The target is a gammaproteobacterial dihydrofolate reductase: MGIKYSLIVAIGKHREMGADNDLLWHLPRDMQFFKETTTGHAVVMGRKSWESIPQKYRPLPNRLNFVLTRDKNYSAEGATVIYDLKEVAQHLEGKNLTCFIIGGAQIYQLALETGLLNEMYVTQVHNTFEEADTFFPFVNWGEWEEEDILEQDKDEKHLYSFNIKKFTR

The starting nanobody, numbered sequentially along its chain, is: QVQLVESGGGLVQAGGSLRLSCAASGSTFSFPARGWYRQAPGKQRELVATIFDTGSTKYADSVKGRFTISRDNAKNTVYLQMNSLKPEDTAVYYCRHEKQGKFGTVDYWGQGTQVTVSS

Modelled complex:
Amino acid sequence: MGIKYSLIVAIGKHREMGADNDLLWHLPRDMQFFKETTTGHAVVMGRKSWESIPQKYRPLPNRLNFVLTRDKNYSAEGATVIYDLKEVAQHLEGKNLTCFIIGGAQIYQLALETGLLNEMYVTQVHNTFEEADTFFPFVNWGEWEEEDILEQDKDEKHLYSFNIKKFTR
Amino acid sequence: QVQLVESGGGLVQAGGSLRLSCAASGSTFSFPARGWYRQAPGKQRELVATIFDTGSTKYADSVKGRFTISRDNAKNTVYLQMNSLKPEDTAVYYCRHEKQGKFGTVDYWGQGTQVTVSS
Repeated sequence: MGIKYSLIVAIGKHREMGADNDLLWHLPRDMQFFKETTTGHAVVMGRKSWESIPQKYRPLPNRLNFVLTRDKNYSAEGATVIYDLKEVAQHLEGKNLTCFIIGGAQIYQLALETGLLNEMYVTQVHNTFEEADTFFPFVNWGEWEEEDILEQDKDEKHLYSFNIKKFTR
Repeated sequence: QVQLVESGGGLVQAGGSLRLSCAASGSTFSFPARGWYRQAPGKQRELVATIFDTGSTKYADSVKGRFTISRDNAKNTVYLQMNSLKPEDTAVYYCRHEKQGKFGTVDYWGQGTQVTVSS
């Protein structure tokens, strides 16, 4: 079987992802969805995203961790360093696992450009964040079939409501 | 790096009051959940109180009505007002801050402050 490439991201109304190298929100149910969806699979992230994880929490547990970079001298203890998204397939040979693209912005852009993606999980946070300095790339959503996965209202632990959709093609 | 520093512990007679403080330093970010745990000698660490960034609170049954958790976000500080103290409240009290990172939760703990309640 061929390897499946998937993407998972949370964005505000204007595709906001972060500010000052940090999240714009705290959404425990979305974090639970991320963990449940990616556990048992592979995750691919850029160097900055890898380095944003405190060292004692690296690698992300119960997932094969990949760091995509152009730096041939880069070392990431607990992760496999790769230089092209297609390299993930050779590491997953015979395992029938999904490769989840988990950010940051440049890695998302690359994944969207390569034509490898079979699906995307997109969390839409129901707010705008004017302080944002990092954004998800523009996507022609009309080219994708969508499916509603989850809706979360504001509650004790959620300042913002959100919904999650799965996009396939 | 985030550092949490507790203060306000000490020796107090039963029926008395103490106010614990936990100041966070080393970052300008906020925490979605902050709280207090305690550990008496020979016992497991237990939850005392939590305050969420929504303002919601939770308390252990053993302290309801006697303890109040509060916060001052401008000072990046969490408080535990402890009233009607009993000898069984004697423990090291630890503050805990939960942060949601990009890919998971990270817990920060303080060094602890001793509370001793004499009869």

All structures and effects below come from structure prediction rather than measurement, so real binding may differ.

## Mutant 1: CDR1 and CDR2

F29->L + D53->L is predicted to be harmless but no help, so the starting design remains the baseline. Binder position 29 has no steady contact with either side chain. L53 rests against target L159 just as the aspartate does, while binder S56 loses touch with target E156.

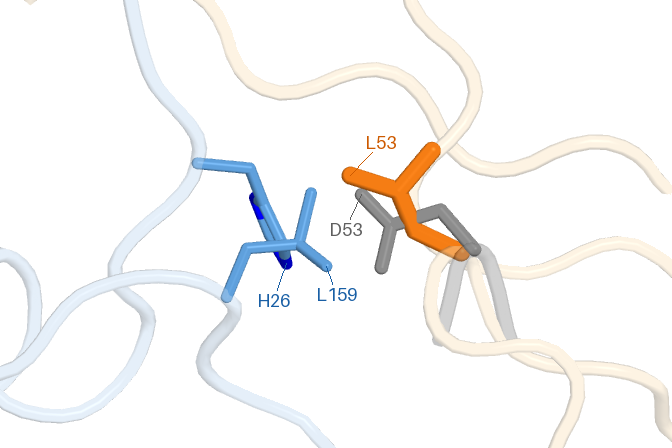
D53->L beside target H26 and L159, with the old side chain gray, the new one orange and target residues blue. Here and below, any dashes link polar atoms that lie close in one sampled model; the discussion ignores those that don't recur across predictions.

## Mutant 2: CDR3

With T105->R, the modelled interaction is about the same, and the baseline stands. The threonine only grazes target Y57, whereas the longer arginine reaches target M31. Binder D107 also gains a backbone hydrogen bond with target Y57, but the additions bring no clear benefit.

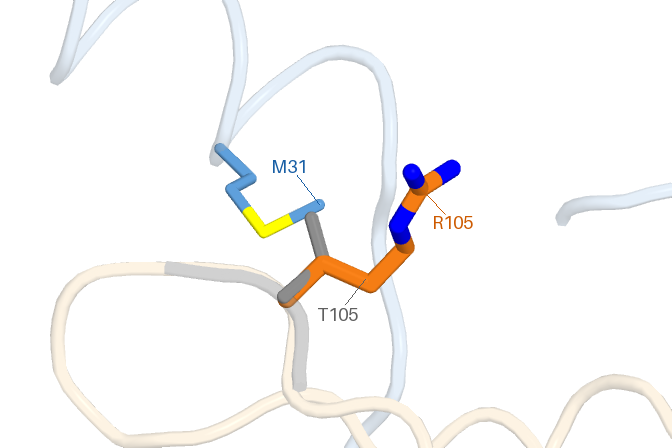
T105->R with target M31.

## Mutant 3: CDR1

F29->K + S30->W makes no appreciable predicted difference and is not kept. Position 29 still has no stable partner. S30 only brushes target H26, while tryptophan lies against target L24, W25 and L159, and binder Q100 gains a hydrogen bond to target H26. The contacts don't explain why this extra packing fails to help.

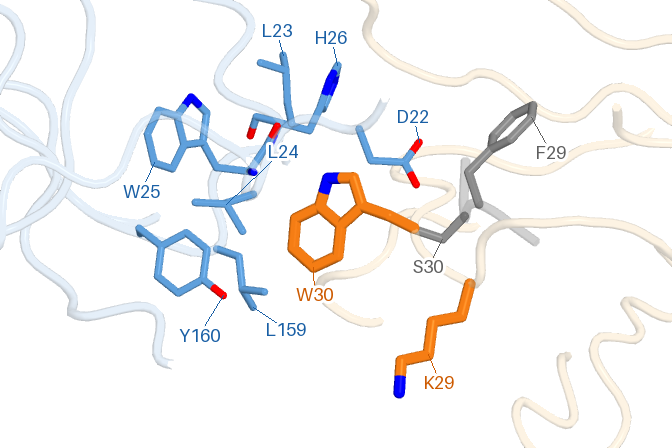
S30->W and F29->K near target D22, L24, W25, H26 and L159.

## Mutant 4: CDR1 and CDR3

P32->S + K99->R is expected to be a stronger binder and becomes the baseline. Serine keeps proline's contact with target H26, and arginine keeps lysine's salt bridge to target D22. What is new is a hydrogen bond from binder D53 to target H26. Removing the rigid proline may let the loops settle around that histidine, but neither replacement can be credited alone.

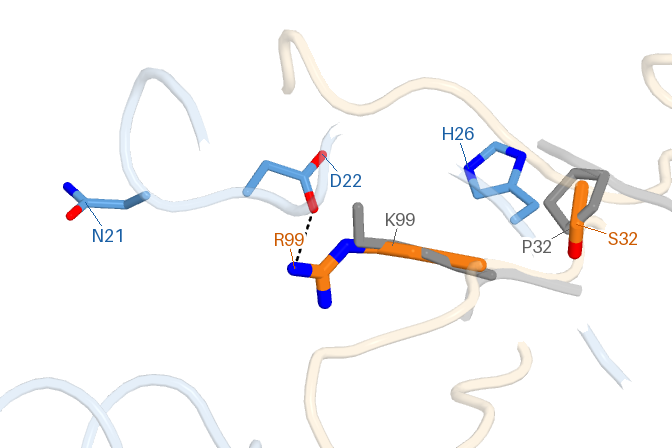
P32->S and K99->R with target N21, D22 and H26.

## Mutant 5: CDR1

The modelled interaction gets weaker with F29->L + S32->R, so both are dropped. In this baseline F29 leans on target D22, a contact leucine loses. R32 touches target P28 as well as H26, and binder K102 gains packing with target L23 and a hydrogen bond to the backbone of target I102. The cost could come from the lost phenylalanine contact or from crowding near H26.

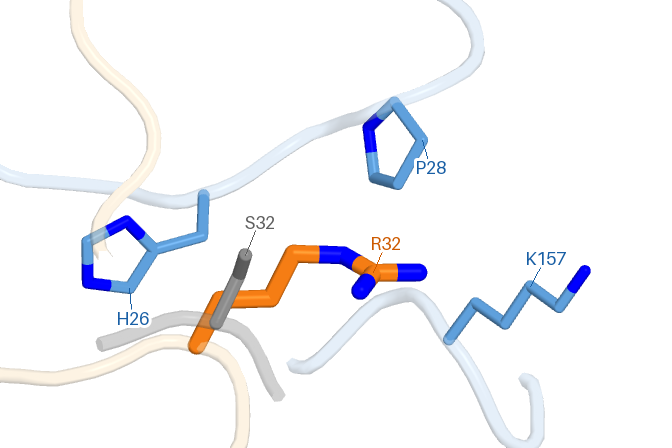
S32->R with target H26, P28 and K157.

## Mutant 6: CDR3

Q100->E is predicted to be harmful and is discarded. Glutamine sits among target L23, H26, L27 and M31 and hydrogen bonds to the L27 backbone. Glutamate keeps that bond but trades L23 and M31 for P28. The two are almost the same shape, so the likely problem is a negative charge in rather greasy surroundings.

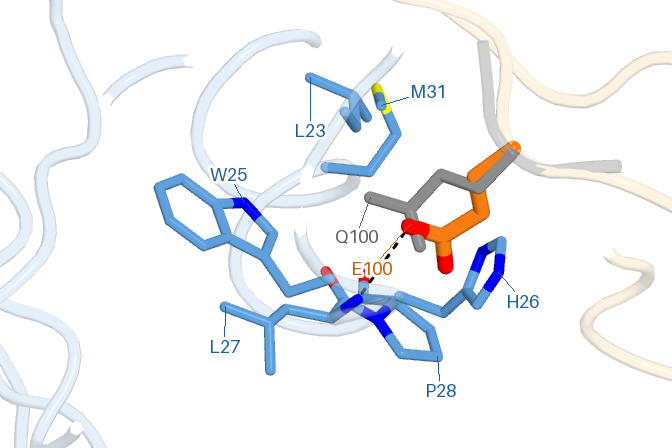
Q100->E among target L23, H26, L27, P28 and M31.

## Mutant 7: CDR2 and CDR3

S56->K + K102->S is expected to be a weaker binder, leaving the baseline unchanged. K56 touches target E156 as serine does, without forming the salt bridge their charges might suggest. Position 102 has only glancing contacts, around target L23, M31 and S52, before and after. The salt bridge between binder R99 and target D22 disappears, though which replacement causes the decline is unclear.

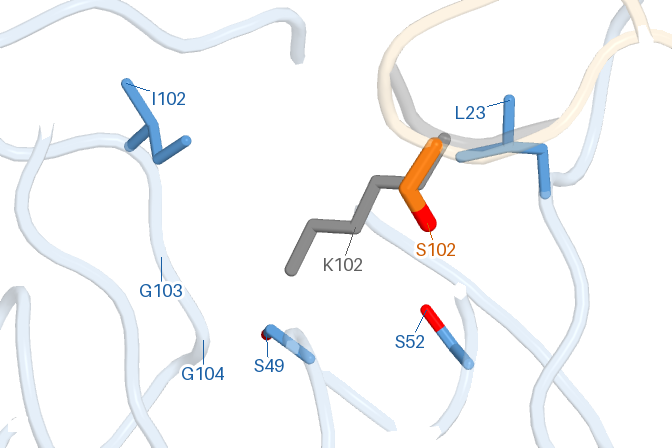
K102->S near target L23, S49, S52 and I102.

## Mutant 8: CDR2

T54->E is predicted to be very harmful and is not carried forward. Threonine nestles against the target loop from E156 to L159 and hydrogen bonds to the E156 backbone. The model cannot place the mutant reliably, so its contacts are unknown. Plausibly, glutamate is too long for this spot and is repelled by target D155 and E156.

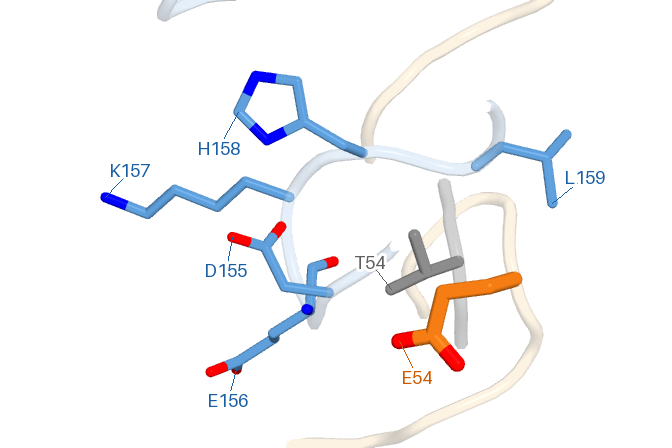
T54->E at the target loop from D155 to L159.

## Mutant 9: CDR3

T105->L is predicted to be harmless, with no gain to justify a new baseline. Leucine, like threonine, merely skims target Y57. The salt bridge from binder R99 to target D22 is lost without an evident penalty, which suggests it is not essential.

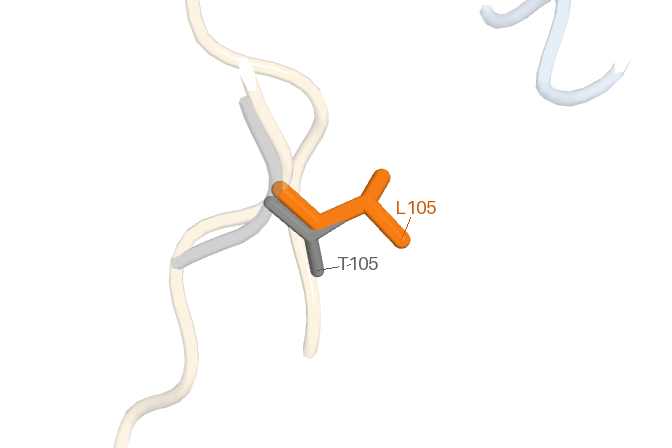
T105->L, with no target residue near enough to draw.

## Mutant 10: CDR1 and CDR3

F29->H + F103->Q is expected to be a much weaker binder and is set aside. H29 turns the packing against target D22 into a hydrogen bond. F103 fills a largely hydrophobic pocket of target F34, S49, I53, L60 and I102, of which glutamine reaches only I53 and L60. A polar side chain underfilling this pocket is the likelier cause, although the replacements are not separated.

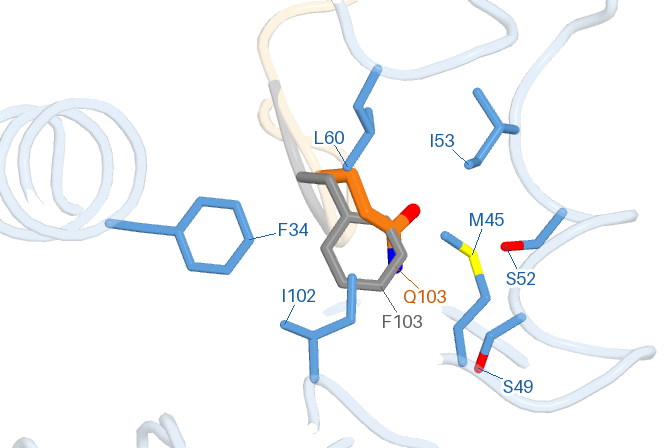
F103->Q among target F34, S49, I53, L60 and I102.

## Mutant 11: CDR2 and CDR3

With S56->P + F103->L, the modelled interaction gets far weaker, and the baseline holds. No trustworthy arrangement of the complex emerges. Leucine is hydrophobic but may be too small for the phenylalanine's pocket, while proline could distort CDR2 where S56 meets target E156. Either or both may be responsible.

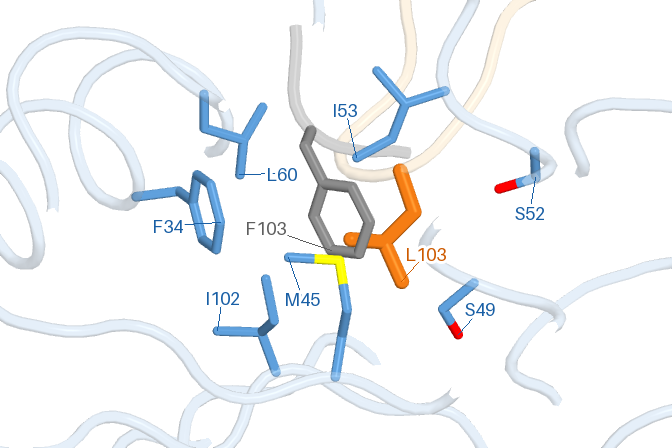
F103->L with target F34, M45, I53, L60 and I102.

## Mutant 12: CDR2

D53->W is predicted to be severely harmful, so aspartate stays. Tryptophan gives up the hydrogen bond to target H26, packs against target H26, P28 and K157, and bonds to the K157 backbone. Binder F31 gains contact with target W25 and H26, but binder S30 and S32 lose their hold on H26, and Q100 its packing with target L27. The bulky ring appears to disrupt the surrounding network.

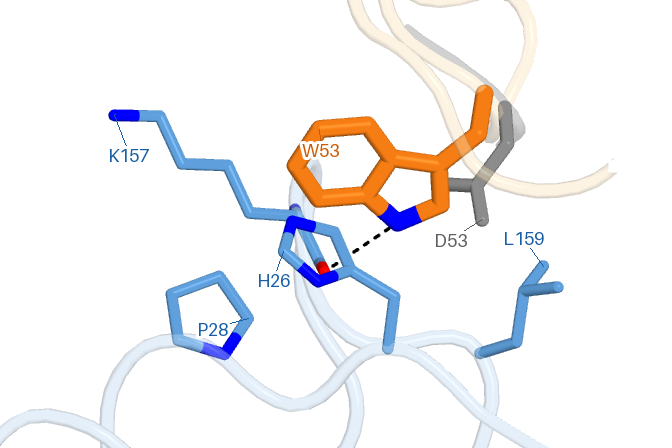
D53->W with target H26, P28, K157 and L159.

## Mutant 13: CDR2

F52->N is expected to be a weaker binder and is not adopted. Phenylalanine lies against target K157, whose long aliphatic stem can suit an aromatic face. Asparagine only grazes target E156 and K157, probably being too short and polar to supply that surface.

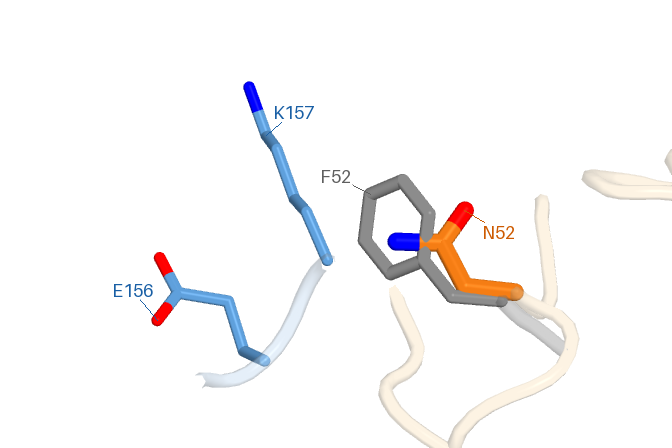
F52->N beside target E156 and K157.

## Mutant 14: CDR1 and CDR2

The modelled interaction holds roughly steady with F31->I + D53->E, and the baseline is retained. Position 31 stays peripheral, with isoleucine brushing target L23 through H26. E53 rests on target L159 instead of bonding to H26, and binder S30 also loses its H26 bond. These bonds seem dispensable here, which points to bulk as the trouble with W53.

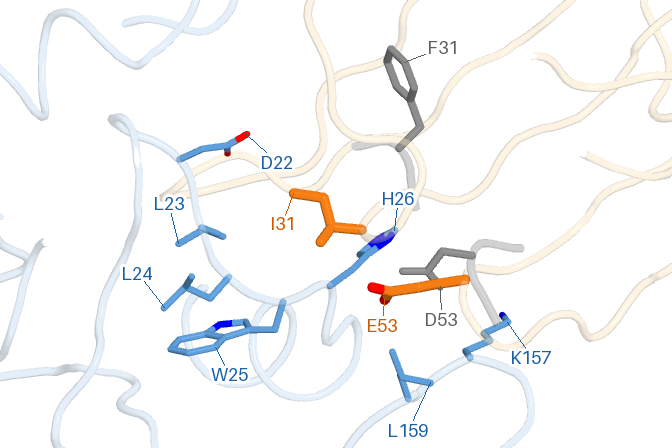
D53->E and F31->I near target L23, W25, H26 and L159.

## Mutant 15: CDR3

G104->L is predicted to be helpful and joins the baseline. Glycine, with no side chain, scarcely touches target M31. Leucine packs against target Y57 and L60, and binder D53 adds packing with target H26. Since L60 also lines the pocket holding binder F103, the gain probably comes from extending that hydrophobic patch.

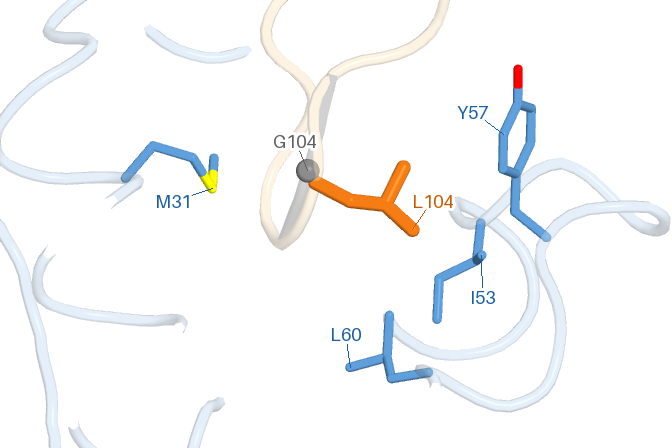
G104->L with target M31, I53, Y57 and L60.

## Mutant 16: CDR1

The modelled interaction gets weaker with S32->T, so serine remains. Threonine still touches target H26, but binder S30 loses its hydrogen bond to that residue, D53 its packing with it, and T54 its contact with target H158. Even an added methyl group seems enough to shift the neighbours.

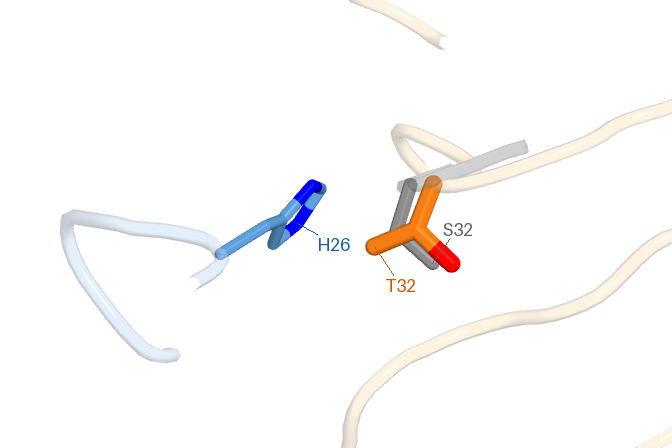
S32->T next to target H26.

## Mutant 17: CDR3

F103->W is expected to be a weaker binder and is not taken up. Tryptophan keeps the contacts with target F34, S49, I53, L60 and I102 and adds a hydrogen bond to the I102 backbone. The contacts alone don't explain the decline, though the larger ring may fit less comfortably.

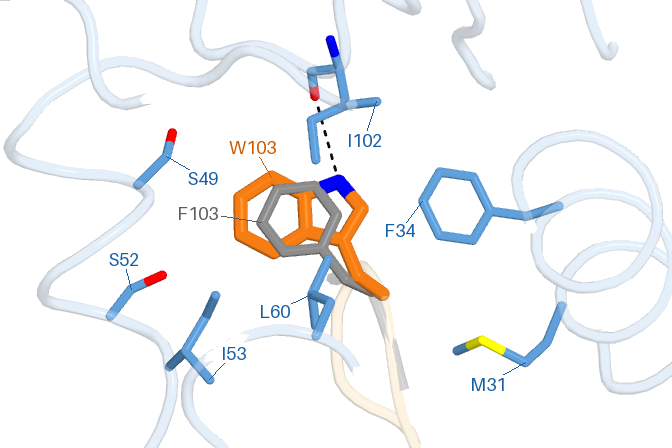
F103->W among target F34, S49, I53, L60 and I102.

## What the predictions favor

The best design carries P32->S + K99->R + G104->L. It is expected to be a much stronger binder than the start, with moderate confidence in the modelled interface.

Its sequence is: QVQLVESGGGLVQAGGSLRLSCAASGSTFSFSARGWYRQAPGKQRELVATIFDTGSTKYADSVKGRFTISRDNAKNTVYLQMNSLKPEDTAVYYCRHERQGKFLTVDYWGQGTQVTVSS

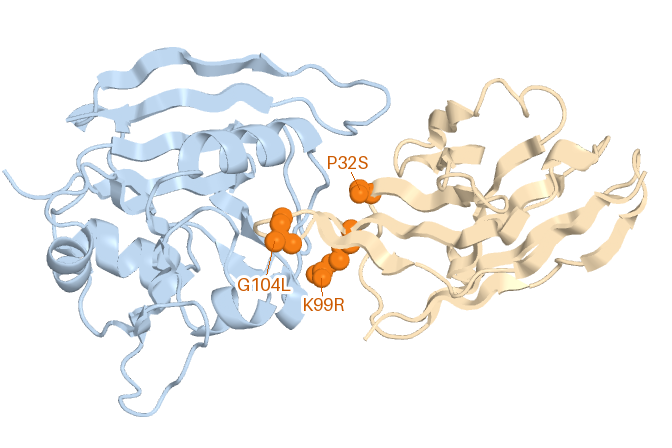
The final complex, with the target pale blue, the binder pale orange and the side chains changed from the start as orange spheres.

The predictions favor a hydrophobic CDR3 anchor: F103 in the pocket around target F34, I53, L60 and I102, with L104 and V106 covering target Y57 and its neighbours. Binder position 100 prefers neutral glutamine to glutamate. R99 pairs with target D22, though that bridge appears expendable.

At the target loop from E156 to L159, they favor compact, hydrogen-bonding T54 and aromatic F52. Binder K58 also forms a salt bridge with target E156, but is never varied. Around target H26, serine does best at binder position 32, and position 53 tolerates medium-sized side chains.

Avoid negative charge at binder positions 54 and 100, tryptophan at 53, larger side chains at 32, and departures from phenylalanine at 103. The replacements tried at 30, 31 and 105 bring no predicted gain, even when they add contacts.